Scientist: The target is phosphoglycolate phosphatase from Hyphomicrobiales: MVRAYGRILRQLRSEPDFAERPFDGIATLLRDLNNAPPVTLGIATGHTSAAVIPALEALGWRQYFRTVQAADMAPSKPHPGMLLQALDATGARAEQAVFIGDTSFDMEMARAAKLEGIGVTWGYHSADRLFAAGAHRIARSVEELRSLLCVH

The starting minibinder is: SRERLRELFERLYDLAEELWRRPKGDDEEEVQSLTQELDSMYESGGDSPERVEAFIEELEAVARRMA

Where do they meet?

Colleague: Binder helix 1 lies along the target's F105, Y124 and R129, while helix 2 reaches its R7, D102 and the stretches around H47 and K77. All structures here are computer models, and all binding effects are predicted from them, not measured. Each round is compared with the parent, the best design so far.

Scientist: Take R2I+Y42Q. Binder R2 contacts target E15, W122 and Y124, while Y42 sits against target R7, T103 and Y124 and hydrogen-bonds to D102. How would it fare?

Colleague: Likely worse than the parent. I2 makes no lasting contact, and Q42 keeps the bond to target D102 but loses R7. Losing a salt bridge and an aromatic ring may both matter.

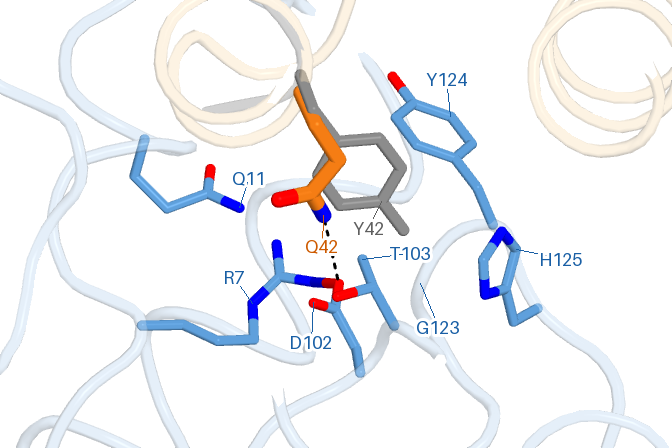
Y42Q near target D102, T103 and Y124, with the old side chain gray, the new one orange and target residues blue. Only one of the repeated predictions is pictured each time, with dashes for its possible hydrogen bonds; the discussion ignores those that don't recur across predictions.

Scientist: Binder Y13 rests on target T103, F105 and H125, and R21 grazes target E108. What does Y13R+R21K do?

Colleague: Predicted affinity drops sharply, with no reliable binding pose. A charged arginine may be a poor match for that partly aromatic patch.

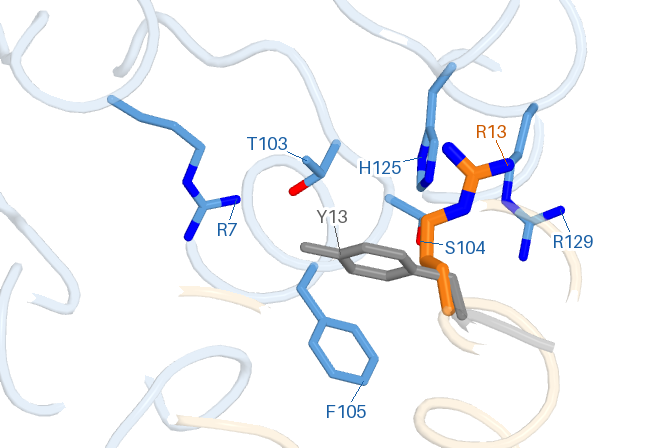
Y13R, laid onto the parent's pose, near target T103, F105 and H125.

Scientist: Binder E10 brushes target Y124 and R129. E43 forms salt bridges with target R7 and K77 and hydrogen bonds with T45 and G46. True or false: E10K+E43L binds less tightly?

Colleague: True, much less in the prediction, and its placement is uncertain. Leucine cannot make those polar bonds, and lysine may repel target R129.

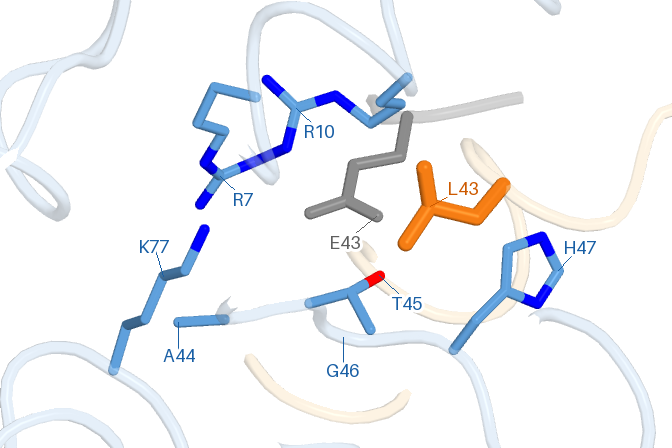
E43L near target R7, T45, G46 and K77.

Scientist: Binder R6 hydrogen-bonds to the target backbone at G123 and Y124, and A16 touches target F105. Does R6A+A16L strengthen or weaken binding?

Colleague: It is predicted to weaken it. A6 still touches target Y124, but without the bonds. L16 meets target F105 while binder L38 loses it, perhaps through crowding.

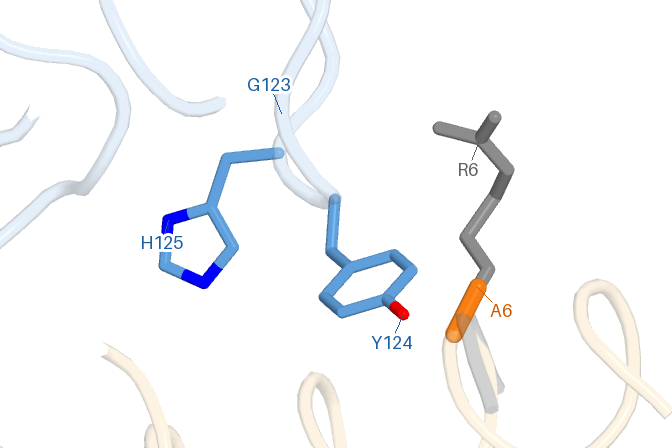
R6A beside target G123 and Y124.

Scientist: How would Y13H+G46N fare? Binder Y13 covers the target's F105 patch, and binder G46 is a loop residue without lasting contact.

Colleague: Likely far worse, with no dependable pose. Histidine may cover the patch less well, or the loop may need glycine's flexibility.

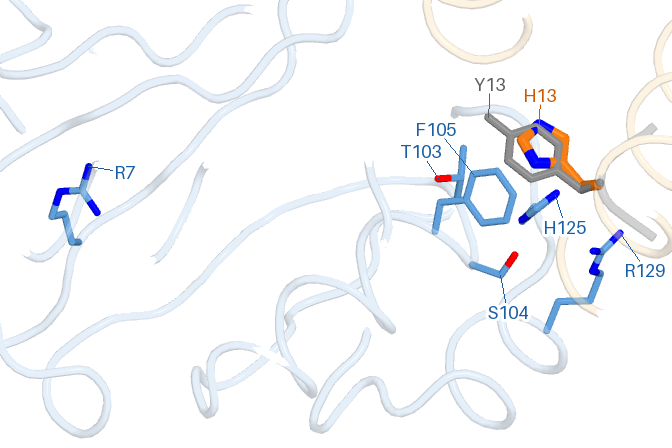
Y13H near target T103, F105 and H125.

Scientist: What is the effect of Y13S+W20I+S44N? Besides Y13, this changes binder W20, against target P78 and H79, and S44, which skims target R10 and H47.

Colleague: Computed affinity falls steeply, and no convincing complex emerges. Removing two large rings probably strips away much of the packing surface.

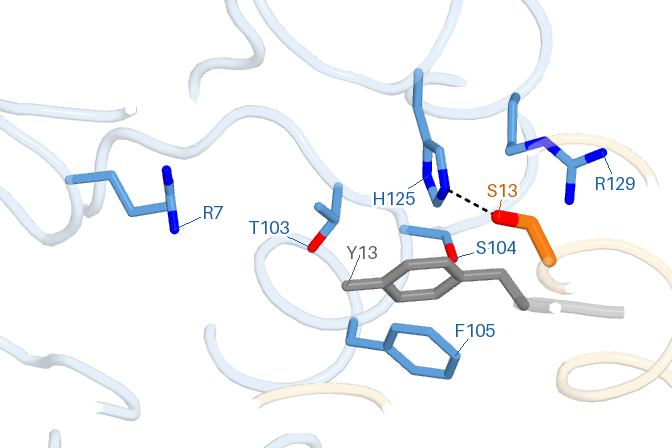
Y13S near target T103, F105 and H125.

Scientist: Binder F9 lies against target Y124. D39 pairs with target R7 and K77 and bonds to the G46 backbone. Is it true that F9W+D39N binds less tightly?

Colleague: False, it is predicted to bind more tightly and becomes the parent. W9 stays on target Y124, and N39 trades the salt bridges for hydrogen bonds to target S76 and the K77 backbone. A broader ring may help, as may a neutral amide that is cheaper to bury.

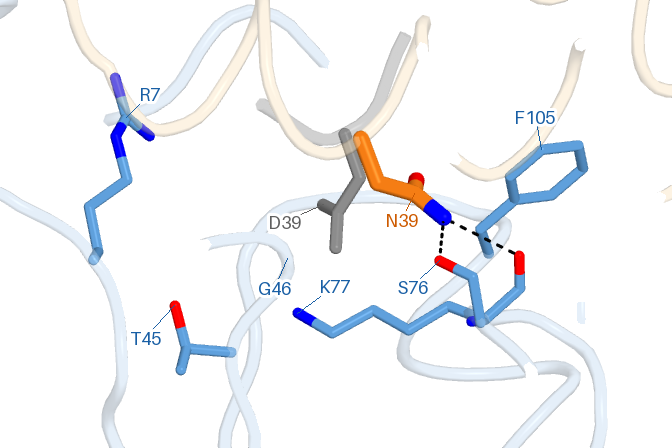
D39N near target R7, G46, S76 and K77.

Scientist: Binder A16 touches target F105, and Y42 contacts target D102, T103 and Y124. Is A16S+Y42S stronger or weaker?

Colleague: Much weaker, by prediction. S42 gives up target D102 and T103, while S16 puts a polar group against target F105. Either could be costly.

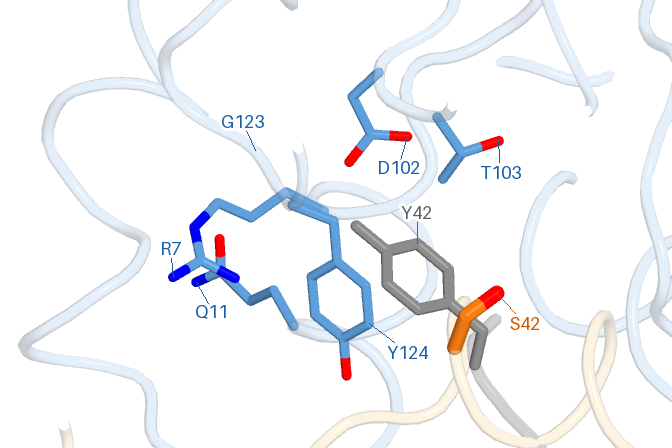
Y42S near target D102, T103 and Y124.

Scientist: Binder Q32 just reaches target H79, while E43 bonds to target T45, G46, H47 and K77. How would Q32N+E43L do?

Colleague: Likely far worse, and the model cannot place it reliably. Losing the glutamate's polar network is again a plausible cause.

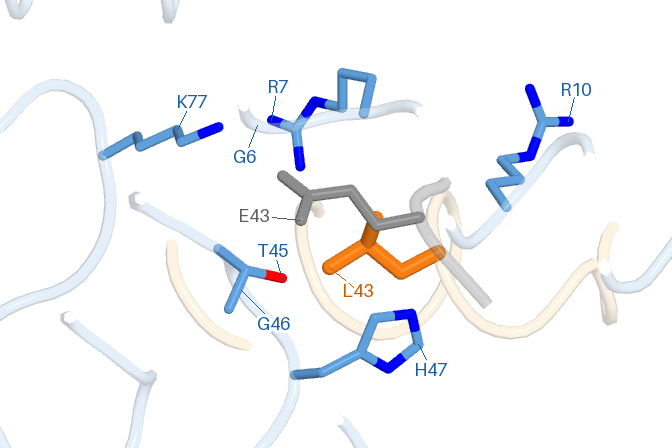
E43L near target T45, G46, H47 and K77.

Scientist: Binder R6 now simply leans on target Y124, and binder D47 has no stable contact. What does R6Y+D47H do?

Colleague: Predicted affinity decreases greatly. Y6 still meets target Y124, the new histidine stays clear of the target, and binder E10 gains bonds to Y124. These contacts don't explain the drop.

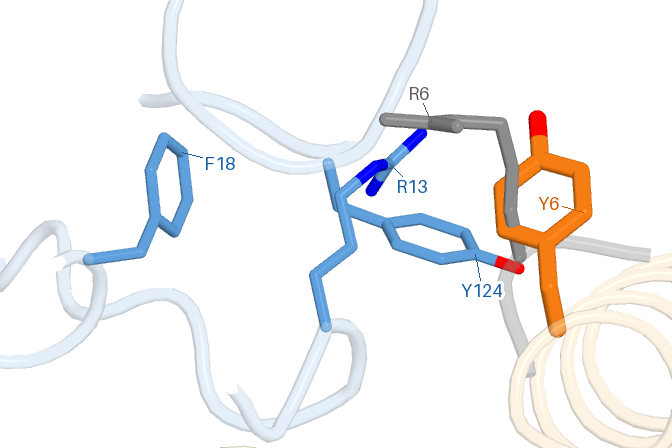
R6Y near target F18 and Y124.

Scientist: True or false: R6A+S44Y binds less tightly? Binder R6 rests on target Y124, and S44 skims target R10 and H47.

Colleague: True, far less in the model. Y44 reaches target H47, but A6 hardly meets target Y124 and binder W9 loses it. Binder E43 also loses its bond to target T45, so both helices may be less well seated.

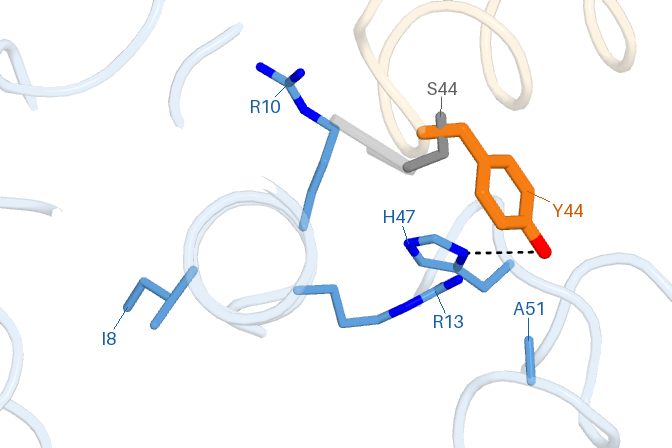
S44Y near target R10, R13 and H47.

Scientist: Does Q32E+Y42S strengthen or weaken binding? Binder Q32 grazes target H79, and Y42 contacts target D102, T103 and Y124.

Colleague: Neither, predicted binding stays about the same, and the parent is kept. E32 hydrogen-bonds to target S76, S42 bonds to target R7, and binder E10 pairs with target R129. These gains may offset the missing ring, so Y42 is not indispensable.

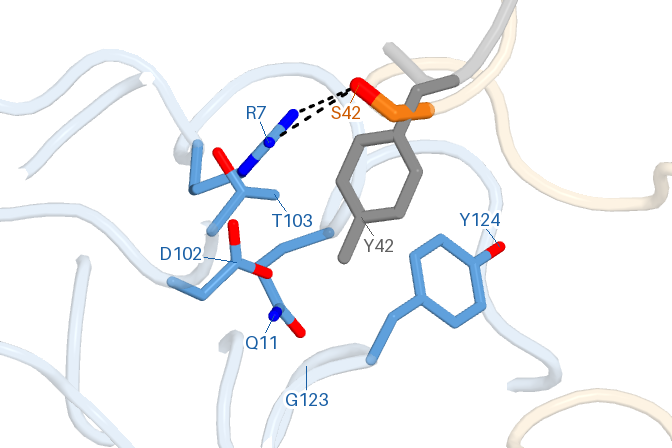
Y42S near target R7, D102 and Y124.

Scientist: How would R6M+Y42E+E43Y fare? Binder R6 and Y42 touch target Y124, Y42 bonds to target D102, and E43 pairs with target K77.

Colleague: Likely far worse, without a trustworthy pose. E42 could repel target D102, and Y43 cannot keep the salt bridge.

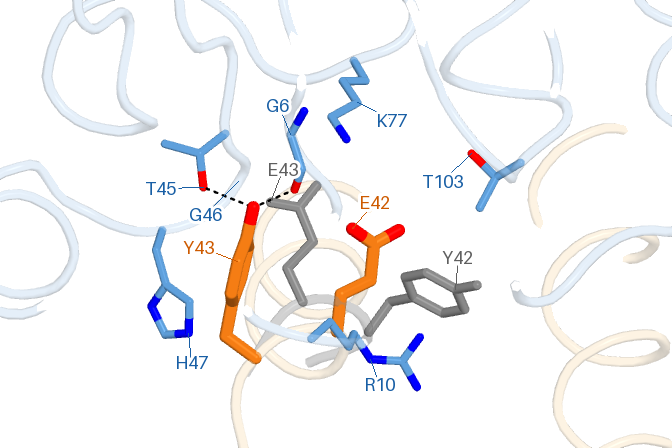
E43Y and Y42E near target T45, K77 and T103.

Scientist: Binder L5 touches target Y124, S40 brushes target G46 and H47, and R51 in helix 3 has no lasting contact. What is the effect of L5M+S40L+R51E?

Colleague: Predicted affinity increases, making this the parent. M5 keeps target Y124, L40 settles against target H47, and E51 stays off the interface. The added nonpolar contact may help, though no substitution is isolated.

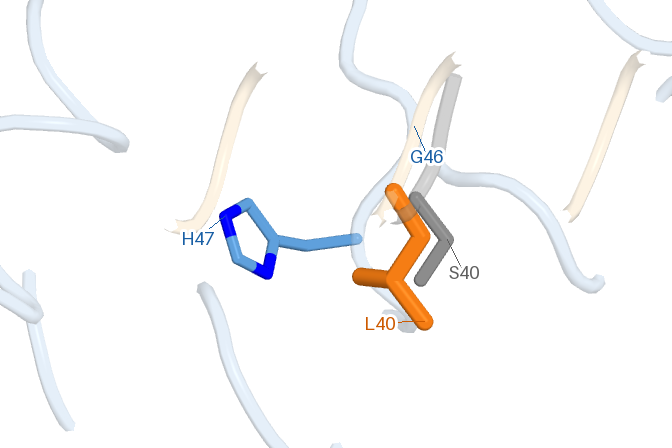
S40L beside target G46 and H47.

Scientist: Binder Y42 now also lies against target R10, and E43 still pairs with target K77. Is it true that Y42K+E43R binds less tightly?

Colleague: True, it is predicted to be far weaker, with its pose in doubt. Two positive charges near target R10 and K77 probably bring repulsion.

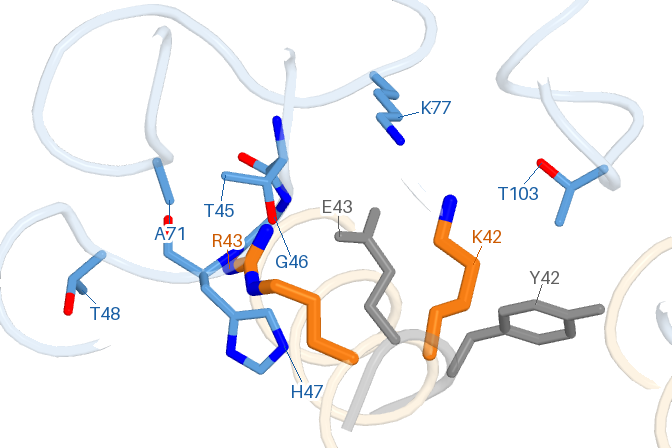
E43R and Y42K, laid onto the parent's pose, near target T45, K77 and T103.

Scientist: Binder Q32 now lacks a stable contact, and S44 grazes target R13 and H47. Does Q32L+S44V strengthen or weaken binding?

Colleague: It is expected to weaken it. L32 adds nothing at the interface. V44 contacts target R13 and H47, but binder E43 loses target T45 and Y42 loses a bond to target Y124, suggesting that helix 2 shifts.

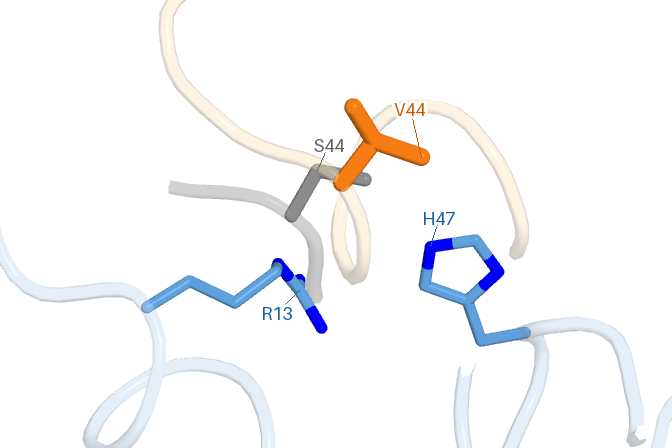
S44V beside target R13 and H47.

Scientist: How would R2I+Q32N+N39K do? Binder R2 touches target Y124, Q32 is free, and N39 bonds to the target's K77 backbone.

Colleague: Likely far worse, with no credible docking. Lysine beside target K77 may be repelled, though losing R2 could contribute.

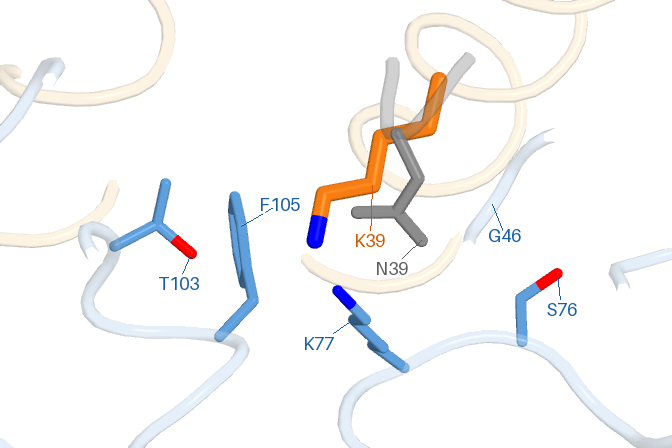
N39K near target S76 and K77.

Scientist: Binder E17 bonds to target S104 and R129 and touches F105, but sits near the like-charged E108. T35 also touches target F105. What does E17L+T35A do?

Colleague: Predicted affinity increases, and both substitutions are kept. L17 lies against target F105 and E108, A35 makes only light contact, and binder E10 gains hydrogen bonds to target S126. Less repulsion and a nonpolar partner for F105 may outweigh the lost bonds.

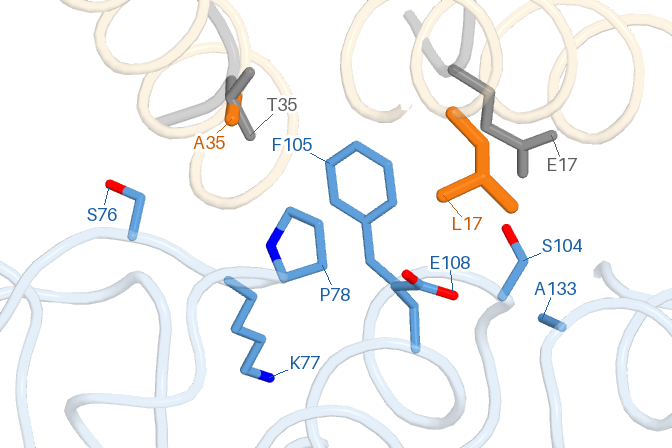
E17L and T35A near target S104, F105 and E108.

Scientist: Which design is best overall?

Colleague: That one, combining F9W+D39N, L5M+S40L+R51E and E17L+T35A. It is predicted to bind far better than the start, with a confidently modelled interface.

Its sequence is: SRERMRELWERLYDLALELWRRPKGDDEEEVQSLAQELNLMYESGGDSPEEVEAFIEELEAVARRMA

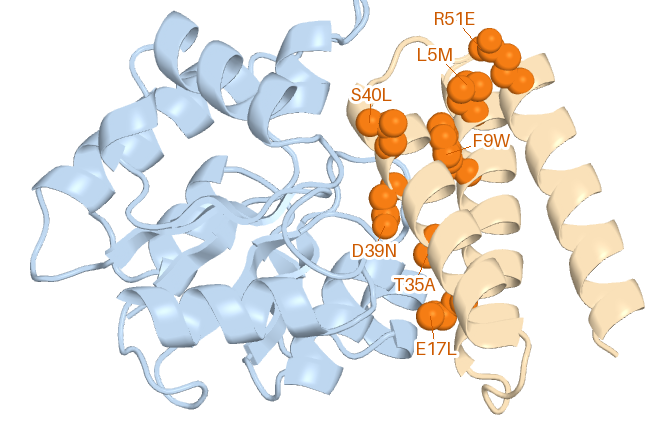
The final complex, with the target pale blue, the binder pale orange and side chains that differ from the start as orange spheres.

Scientist: So what does this target want from a binder?

Colleague: The predictions favor two packed patches supported by polar bonds, though every round combines substitutions, so single positions remain inferences. Target Y124 is covered by binder R2, M5, R6 and W9, and target F105 by binder Y13, A16, L17 and L38. Binder W20 and L40 add nonpolar bulk against target P78 and H47, respectively.

Among polar contacts, the models favor binder E43 for target T45, G46 and K77, the neutral N39 for the K77 backbone, and the acidic E10 and D14 for target R129. Binder Y42 suits target D102 and T103, although serine is tolerated alongside E32.

They disfavor replacing binder Y13, E43 or the arginines at 2 and 6, enlarging binder S44, and putting positive charge at binder positions 39, 42 or 43, near the target's own basic residues.